# A minibinder against bacterial beta-hydroxyacyl-ACP dehydratase

The target, a bacterial beta-hydroxyacyl-ACP dehydratase: MRFHLIDRIEEVCYPKYITGVKCITLADDVFNEHFPGYPIFPGTLILEGMAQIGGSFFELIMKEKKLPLKRSVLVIVREAKFKKPAVPGDKLLYRAEVLDMQEDYGAVKVTASIDGAPCAEGELLFSFVDVPNENLQKSREDMYDICMKNTRIIRE

The starting binder, 65 residues long: RRRYPVLLRQIVPKSNAPKVVRNAERLERRLSRERRDDGPRQRIRVVREDGDLVLVVILVEVEDD

Computed backbone of the complex, before any changes:
Amino acid sequence: MRFHLIDRIEEVCYPKYITGVKCITLADDVFNEHFPGYPIFPGTLILEGMAQIGGSFFELIMKEKKLPLKRSVLVIVREAKFKKPAVPGDKLLYRAEVLDMQEDYGAVKVTASIDGAPCAEGELLFSFVDVPNENLQKSREDMYDICMKNTRIIRE
Amino acid sequence: RRRYPVLLRQIVPKSNAPKVVRNAERLERRLSRERRDDGPRQRIRVVREDGDLVLVVILVEVEDD
């Protein structure tokens, strides 16, 4: 599945945090049903974007550290909260901060904001699993090339 | 504040599904012990699809703040 809920990765600070954005447009297909005459970006899609940015960061850390590449799969969401609706024209800014990273799992705290105001937050835990297929790996790498074209990289 | 369920769907390689489920259960048990009081438990299930990929679903409880 393509990386559909993060448009750009804006900043990566290895190994501490990553930021990315999703631009919400009235052309997004979800607004055909959610809701006619009253478009609201679904909270479940905000959570999926949080998962995509968090999981992506663990994979980028693995590549940066030259560790065996693994796929990050979301397995637990804790303390998820929605604080305000997101609508067409909004730019969701996601920020994921690493809480813990082990050989077979990782945890991040993720926030989403709109113009500096809190929109959503949660703690997400990922299982790291093997990459069984070169075509899937290539597709993931192509996605990173698209999303990271102008990313600011910071190393500490 | 109200809590409500959200369904998250992920497609993973079939060969990885047992490890994803085991790790989720192990982590959930650890978190339950650390909480002292309960929180809603998450449920993770594999739904079989054709080919080398499977659908994994997670039921997540979210607070409306």
């Amino acid at each position: 599945m393509r990386f559909h809920l993060i448009d750009r990765i804006e900043e990566v600070c290895y190994p501490k945090y990553i930021t990315g954005v999703k631009c919400i447009t009235l052309a997004d297909d979800v607004f055909n049903e959610h809701f006619p005459g009253y478009p609201i970006f679904p909270g479940t899609l905000i959570l999926e974007g949080m998962a995509q940015i968090g999981g992506s960061f663990f994979e980028l850390i693995m590549k940066e550290k030259k560790l065996p590449l693994k796929r990050s799969v979301l397995v637990i969401v804790r303390e998820a909260k929605f604080k305000k609706p997101a609508v067409p024209g909004d730019k969701l800014l996601y920020r994921a901060e690493v809480l813990d990273m082990q050989e077979d799992y990782g945890a991040v705290k993720v926030t989403a904001s709109i113009d500096g105001a809190p929109c959503a937050e949660g703690e997400l835990l990922f299982s790291f699993v093997d990459v069984p297929n070169e075509n899937l790996q290539k597709s993931r790498e192509d996605m990173y090339d698209i999303c990271m074209k102008n990313t600011r990289i910071i190393r500490e | 504040r109200r809590r409500y369920p959200v369904l998250l769907r992920q497609i993973v390689p079939k060969s990885n599904a047992p490890k994803v489920v085991r790790n989720a259960e192990r982590l959930e048990r650890r978190l339950s012990r650390e909480r002292r009081d309960d929180g809603p438990r998450q449920r993770i299930r594999v739904v079989r699809e054709d080919g080398d990929l499977v659908l994994v679903v997670i039921l997540v409880e979210v607070e409306d703040d």

## The site

The site centered on the target's strand residues V73 to F82. The binder's first strand reached target T44, L47 and L74, its helix ran from target V129 past Y105 to R78, and its last strand paired with the backbone of target A80 and F82. All structures here were modeled, and every effect on binding is an estimate untested by experiment.

Each round edited the baseline, the best design up to that point. Edited positions always belong to the binder.

## The helix and its neighbors

Round 1 changed V to I at position 12, N to Y at 16 and V to Q at 20. V12 had grazed target V73, V20 had rested against it, and N16 had touched target V129 and hydrogen-bonded to the D130 backbone. The predicted outcome was no real change in binding, and the baseline stood. Y16 spread over target R71, V73, V129 and P132, and Q20 bonded to the target's L74 backbone. However, N16's bond and binder Q10's bond to L74 disappeared, so gains and losses may have canceled.

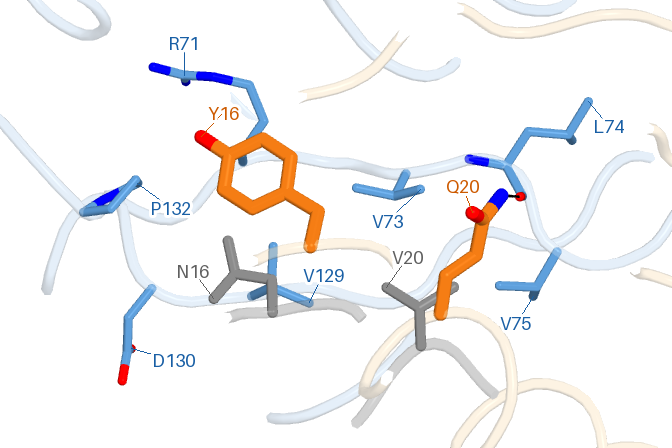
N to Y at 16 and V to Q at 20 near target V73, L74, V129 and D130, with old side chains gray, new ones orange and target residues blue. Only one of the repeated predictions is pictured each time, with dashes for its possible hydrogen bonds; the text counts only contacts that most of the models share.

Round 2 changed R to P at position 1, Q to E at 10 and E to D at 28. Q10 had hydrogen-bonded to the target's L74 backbone, E28 had brushed target I76, and R1 had no lasting partner. In predicted binding, this was a step backward, and it was discarded. The binder could not be placed reliably. Glutamate lacks glutamine's hydrogen-bond donor, a possible but unisolated cause.

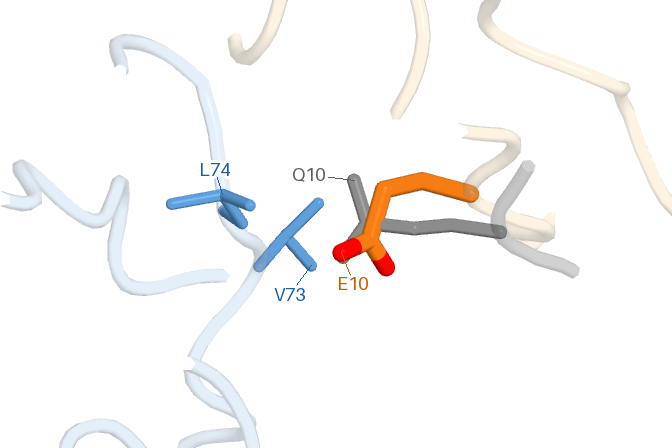
Q to E at 10, beside target V73 and L74.

Round 3 changed only R to F at position 26, where the arginine had formed a salt bridge with target D104. With this edit, engagement was expected to be enhanced, and it entered the baseline. F26 lay against target Y105, while binder K19 took over the salt bridge. The design probably profited from adding aromatic contact while still pairing the acid.

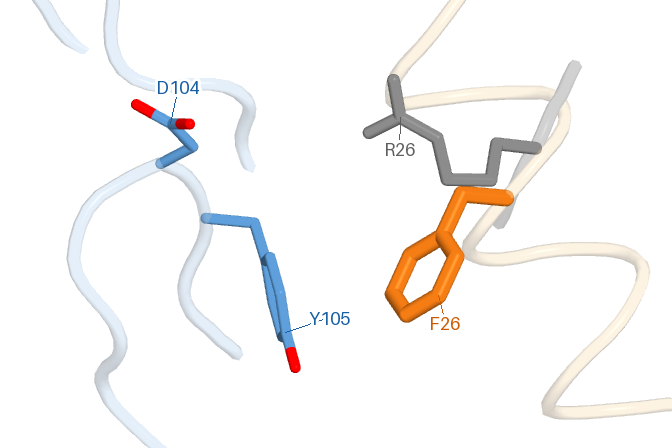
R to F at 26, with target D104 and Y105.

Round 4 changed A to L at position 24, D to E at 37 and D to A at 65. A24 had sat against target V75, D37 had skimmed target R78, and D65 had touched target K83 and paired with the F82 backbone. The computed outcome was a loss of binding, so the edits were dropped. A65 kept its contacts, E37 had no stable partner, and L24 added target I76 as binder E28 lost it. Crowding by leucine or the missing acid near K83 might have been responsible.

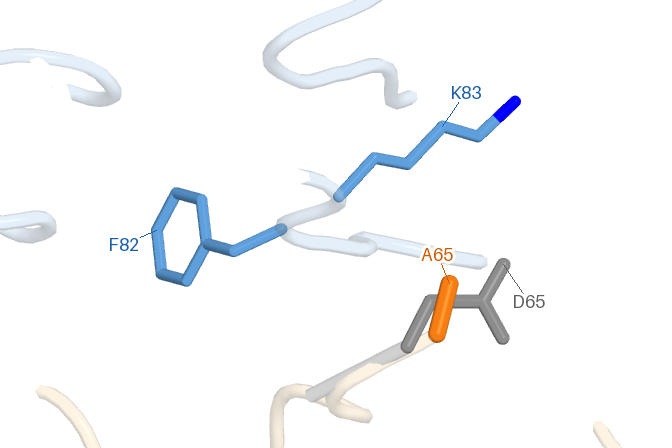
D to A at 65, with target F82 and K83.

Round 5 changed V to I at position 12, N to V at 23 and V to F at 60. V12 had lightly touched target V73, N23 had hydrogen-bonded to target S127 and the D104 backbone, and V60 had contacted target V77. Modeled binding improved over the baseline, and all three were kept. I12 settled against V73, V23 stayed against S127 without hydrogen bonds, and F60 bridged target L47 and V77. Broader nonpolar contact plausibly outweighed the lost bonds, though no single edit could be credited.

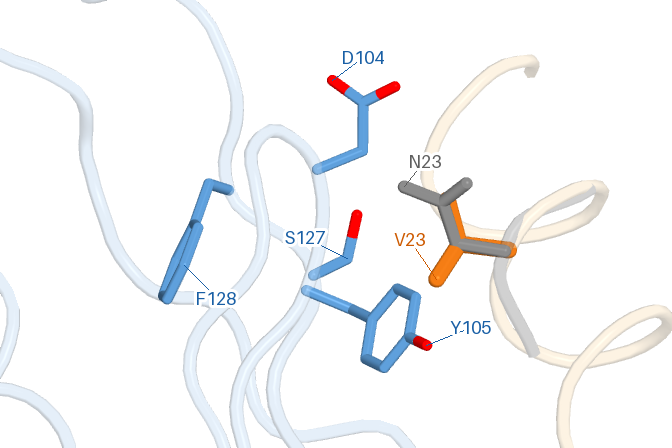
N to V at 23, among target D104, Y105, S127 and F128.

## The binder's strands and the target's central ridge

Round 6 changed I to T at position 11, which had no persistent target contact. Engagement was predicted to be preserved, and the baseline stayed. Threonine made no contact either, presumably because this side chain faced away from the site.

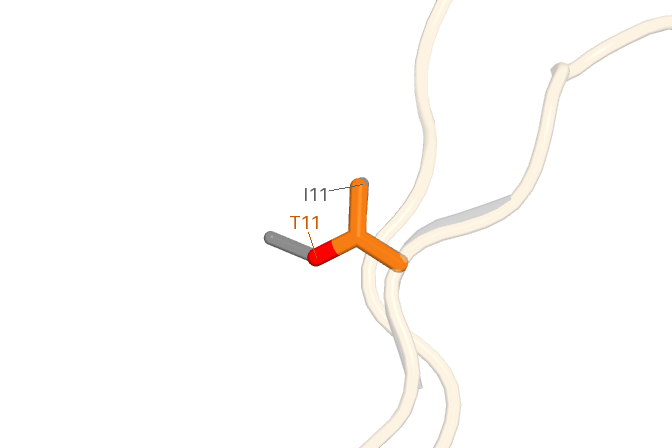
I to T at 11, with no target residue near enough to draw.

Round 7 changed only E to D at position 28, on the fringe of target I76. The modeled outcome was essentially unchanged binding, and the edit was not kept. D28 remained marginal, and binder L27 slipped off I76. This tolerance suggested that round 2's setback arose from its other edits.

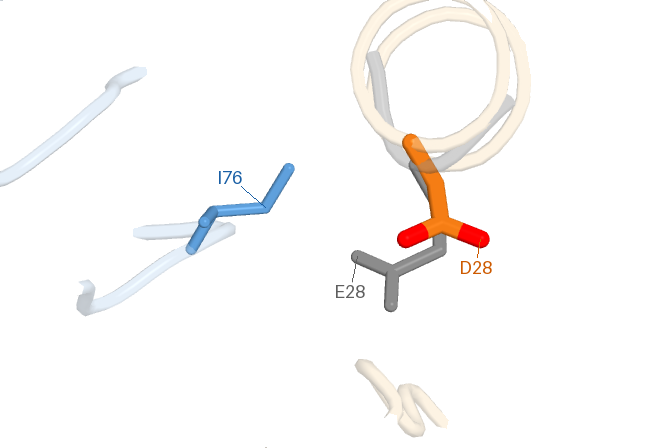
E to D at 28, beside target I76.

Round 8 changed Q to N at position 42 and I to L at 44. Q42 had touched target I76 and hydrogen-bonded to the V77 backbone, and I44 had rested on target V75. For predicted binding, the pair was an advance and joined the baseline. The partners remained the same, so contacts did not explain the gain. The shorter amide or reshaped aliphatic chain may simply have fitted better.

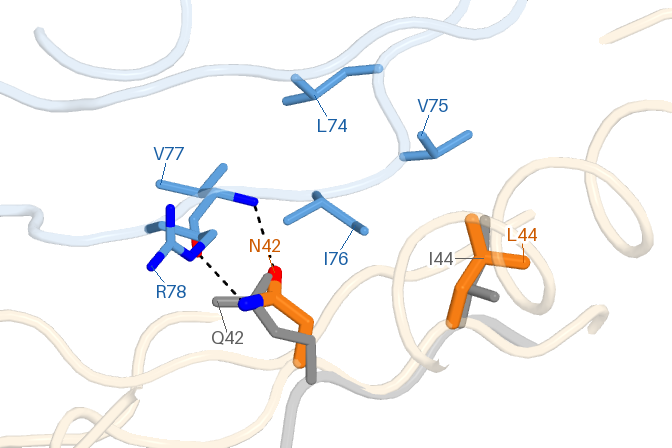
Q to N at 42 and I to L at 44, along target L74 to R78.

Round 9 changed L to I at position 8, R to Y at 36 and D to V at 64. L8 had lain against target E48, D64 had grazed target F82, and R36 had no regular partner. Computed engagement held about level, so the baseline remained. I8 added target L74, Y36 found nothing, and V64 met F82 as binder Y4 left it, perhaps an even exchange.

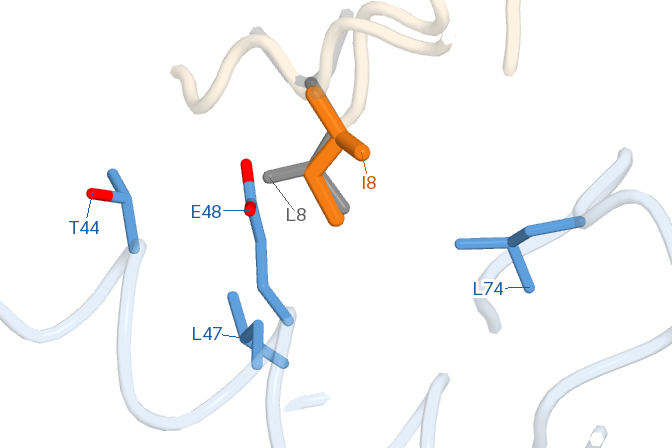
L to I at 8, near target T44, L47, E48 and L74.

Round 10 retried I to T at position 11, still clear of the target. The predicted outcome was no appreciable change, and isoleucine stayed. Threonine again found no partner, consistent with a position outside the interface.

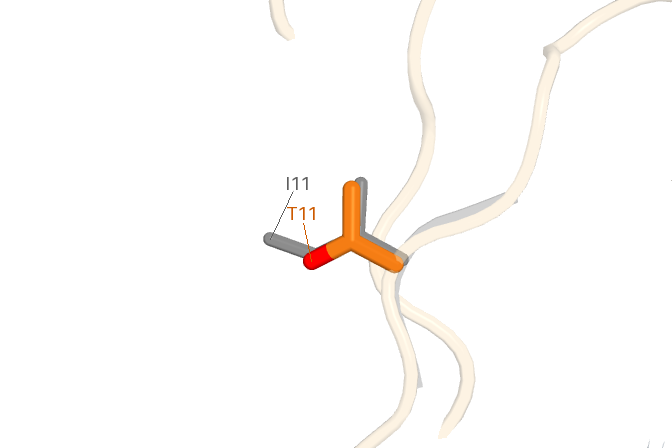
I to T at 11, with no target residue in drawing range.

Round 11 changed L to F at position 8, Q to L at 10 and D to E at 64. L8 had contacted target E48, Q10 had bonded to the target's L74 backbone, and D64 had just reached target F82. In modeled binding, this was neither a gain nor a loss, and it was set aside. F8 covered target L47, E48 and L74, while L10 only skimmed target V73 and L74, and E64 stayed marginal. The ring may have compensated for the lost hydrogen bond.

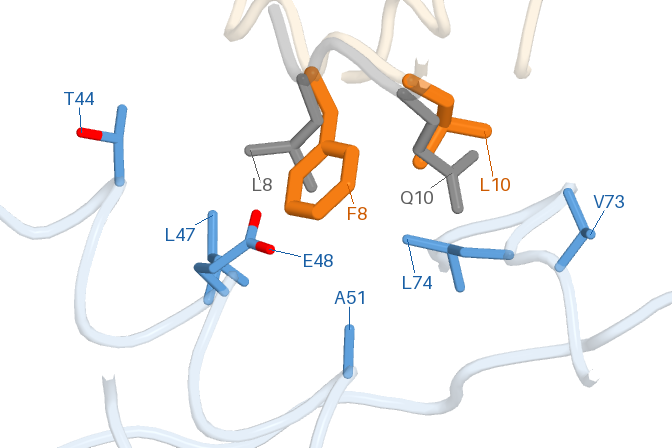
L to F at 8 and Q to L at 10, near target L47, E48, V73 and L74.

## Along the helix and the last strand

Round 12 changed Q to R at position 10, K to G at 19 and E to K at 61. Besides Q10's bond to target L74, the old contacts included K19's salt bridge to target D104, its bond to the F128 backbone, and E61's glancing contact with target A80. Engagement was predicted to be severely impaired, and the edits were discarded. R10 paired with target E48, but the old polar links vanished, K61 had no steady partner, and binder F26 left target Y105. Glycine, lacking a side chain and favoring flexibility, may have loosened the helix.

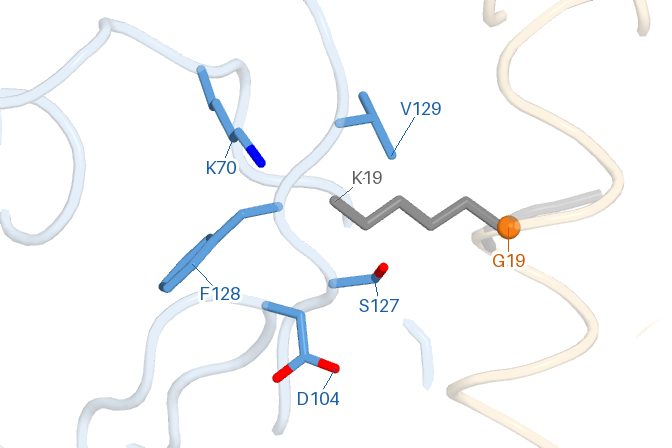
K to G at 19, near target K70, D104, S127 and F128.

Round 13 changed L to S at position 31 and E to P at 61. L31 had leaned on target I76 and R78, and E61 had brushed target A80. The computed outcome was a large loss of binding, leaving the baseline in place. S31 hydrogen-bonded to R78 and P61 still brushed A80, but binder V62 lost target K81 and binder Y4 lost target F82. Proline, which lacks a backbone NH, may have distorted the strand leading to the paired edge.

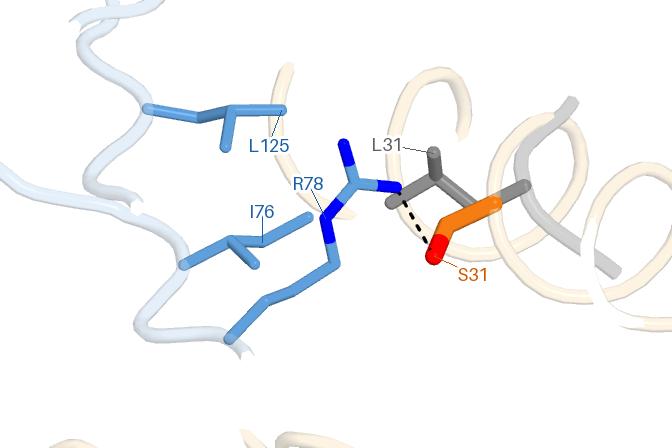
L to S at 31, with target I76, R78 and L125.

Round 14 changed L to I at position 8, E to K at 28 and I to L at 58. These residues had touched target E48, I76, and L74 with V75, respectively. Predicted binding surpassed the baseline, and all three were carried forward. I8 and K28 kept their partners, L58 extended to I76, binder R30 formed a salt bridge with target D100, and binder R36 bonded to target R78 through backbone. Since I8 had appeared in a neutral round, the other two edits seemed likelier contributors.

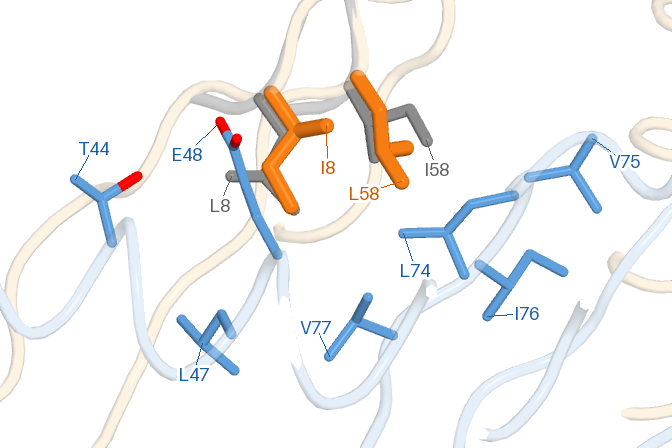
I to L at 58 and L to I at 8, near target E48, L74, V75 and I76.

Round 15 changed V to L at position 21, which had no steady partner, and L to S at 31, which had rested on target I76 and R78. Engagement was expected to be preserved, and neither edit was adopted. L21 stayed out of contact, S31 bonded to R78, and binder D38 formed a salt bridge with it, perhaps offsetting the loss of the new R30 and R36 bonds. Serine's tolerance here pointed toward proline as round 13's main problem.

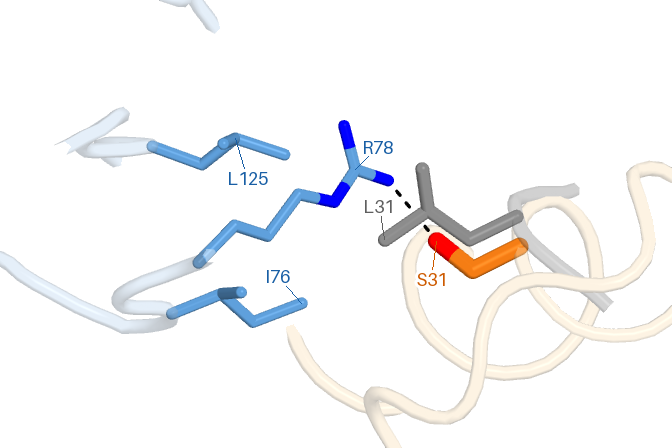
L to S at 31, beside target I76, R78 and L125.

Round 16 changed N to I at position 16, N to F at 42 and L to W at 58. The asparagines had hydrogen-bonded to the target backbone at D130 and V77, and L58 had covered target L74 to I76. The predicted outcome was a steep loss of binding, and the edits were dropped. No dependable placement emerged. Lost hydrogen bonds and oversized rings against the ridge were both plausible causes.

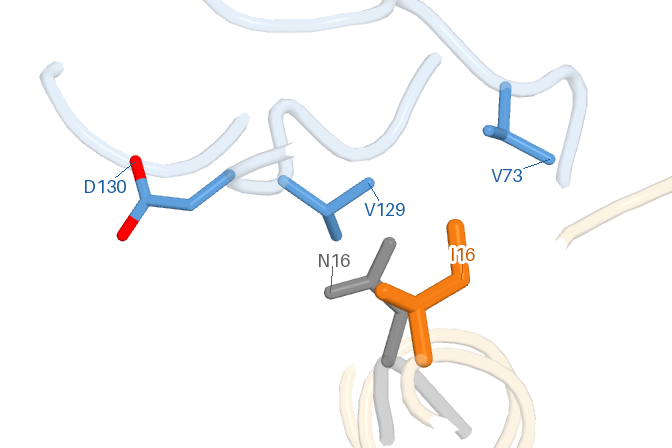
N to I at 16, near target V73, V129 and D130.

## The whole interface

The best design combined the edits of rounds 3, 5, 8 and 14. Its interface was modeled with confidence, and its predicted binding was far better than the start's.

The final binder: RRRYPVLIRQIIPKSNAPKVVRVAEFLKRRLSRERRDDGPRNRLRVVREDGDLVLVVLLFEVEDD

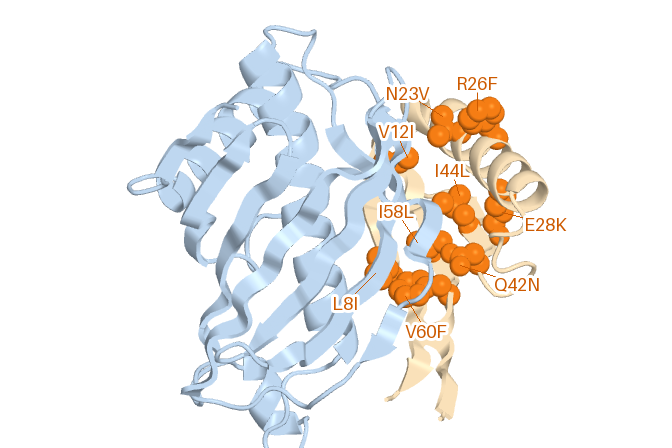
The final complex, with the target pale blue, the binder pale orange and side chains differing from the start as orange spheres.

The predictions favored moderate-sized nonpolar side chains along the target's V73 to V77 ridge, at binder positions 12, 20, 44 and 58, with a small one at 24. They favored aromatic rings at binder 26, against target Y105, and at 60, between target L47 and V77. The best design also had amides at 10, 16 and 42 bonding to target backbone, basic residues at 19 and 30 pairing with target D104 and D100, and backbone pairing from 63 and 65 to the target's A80 to F82 edge.

Binder positions 8, 11, 28 and 64 appeared tolerant. The predictions disfavored designs with a charge at 10, glycine at 19, proline at 61, leucine at 24 or bulky rings at 42 and 58, although each of these was seen only alongside other edits.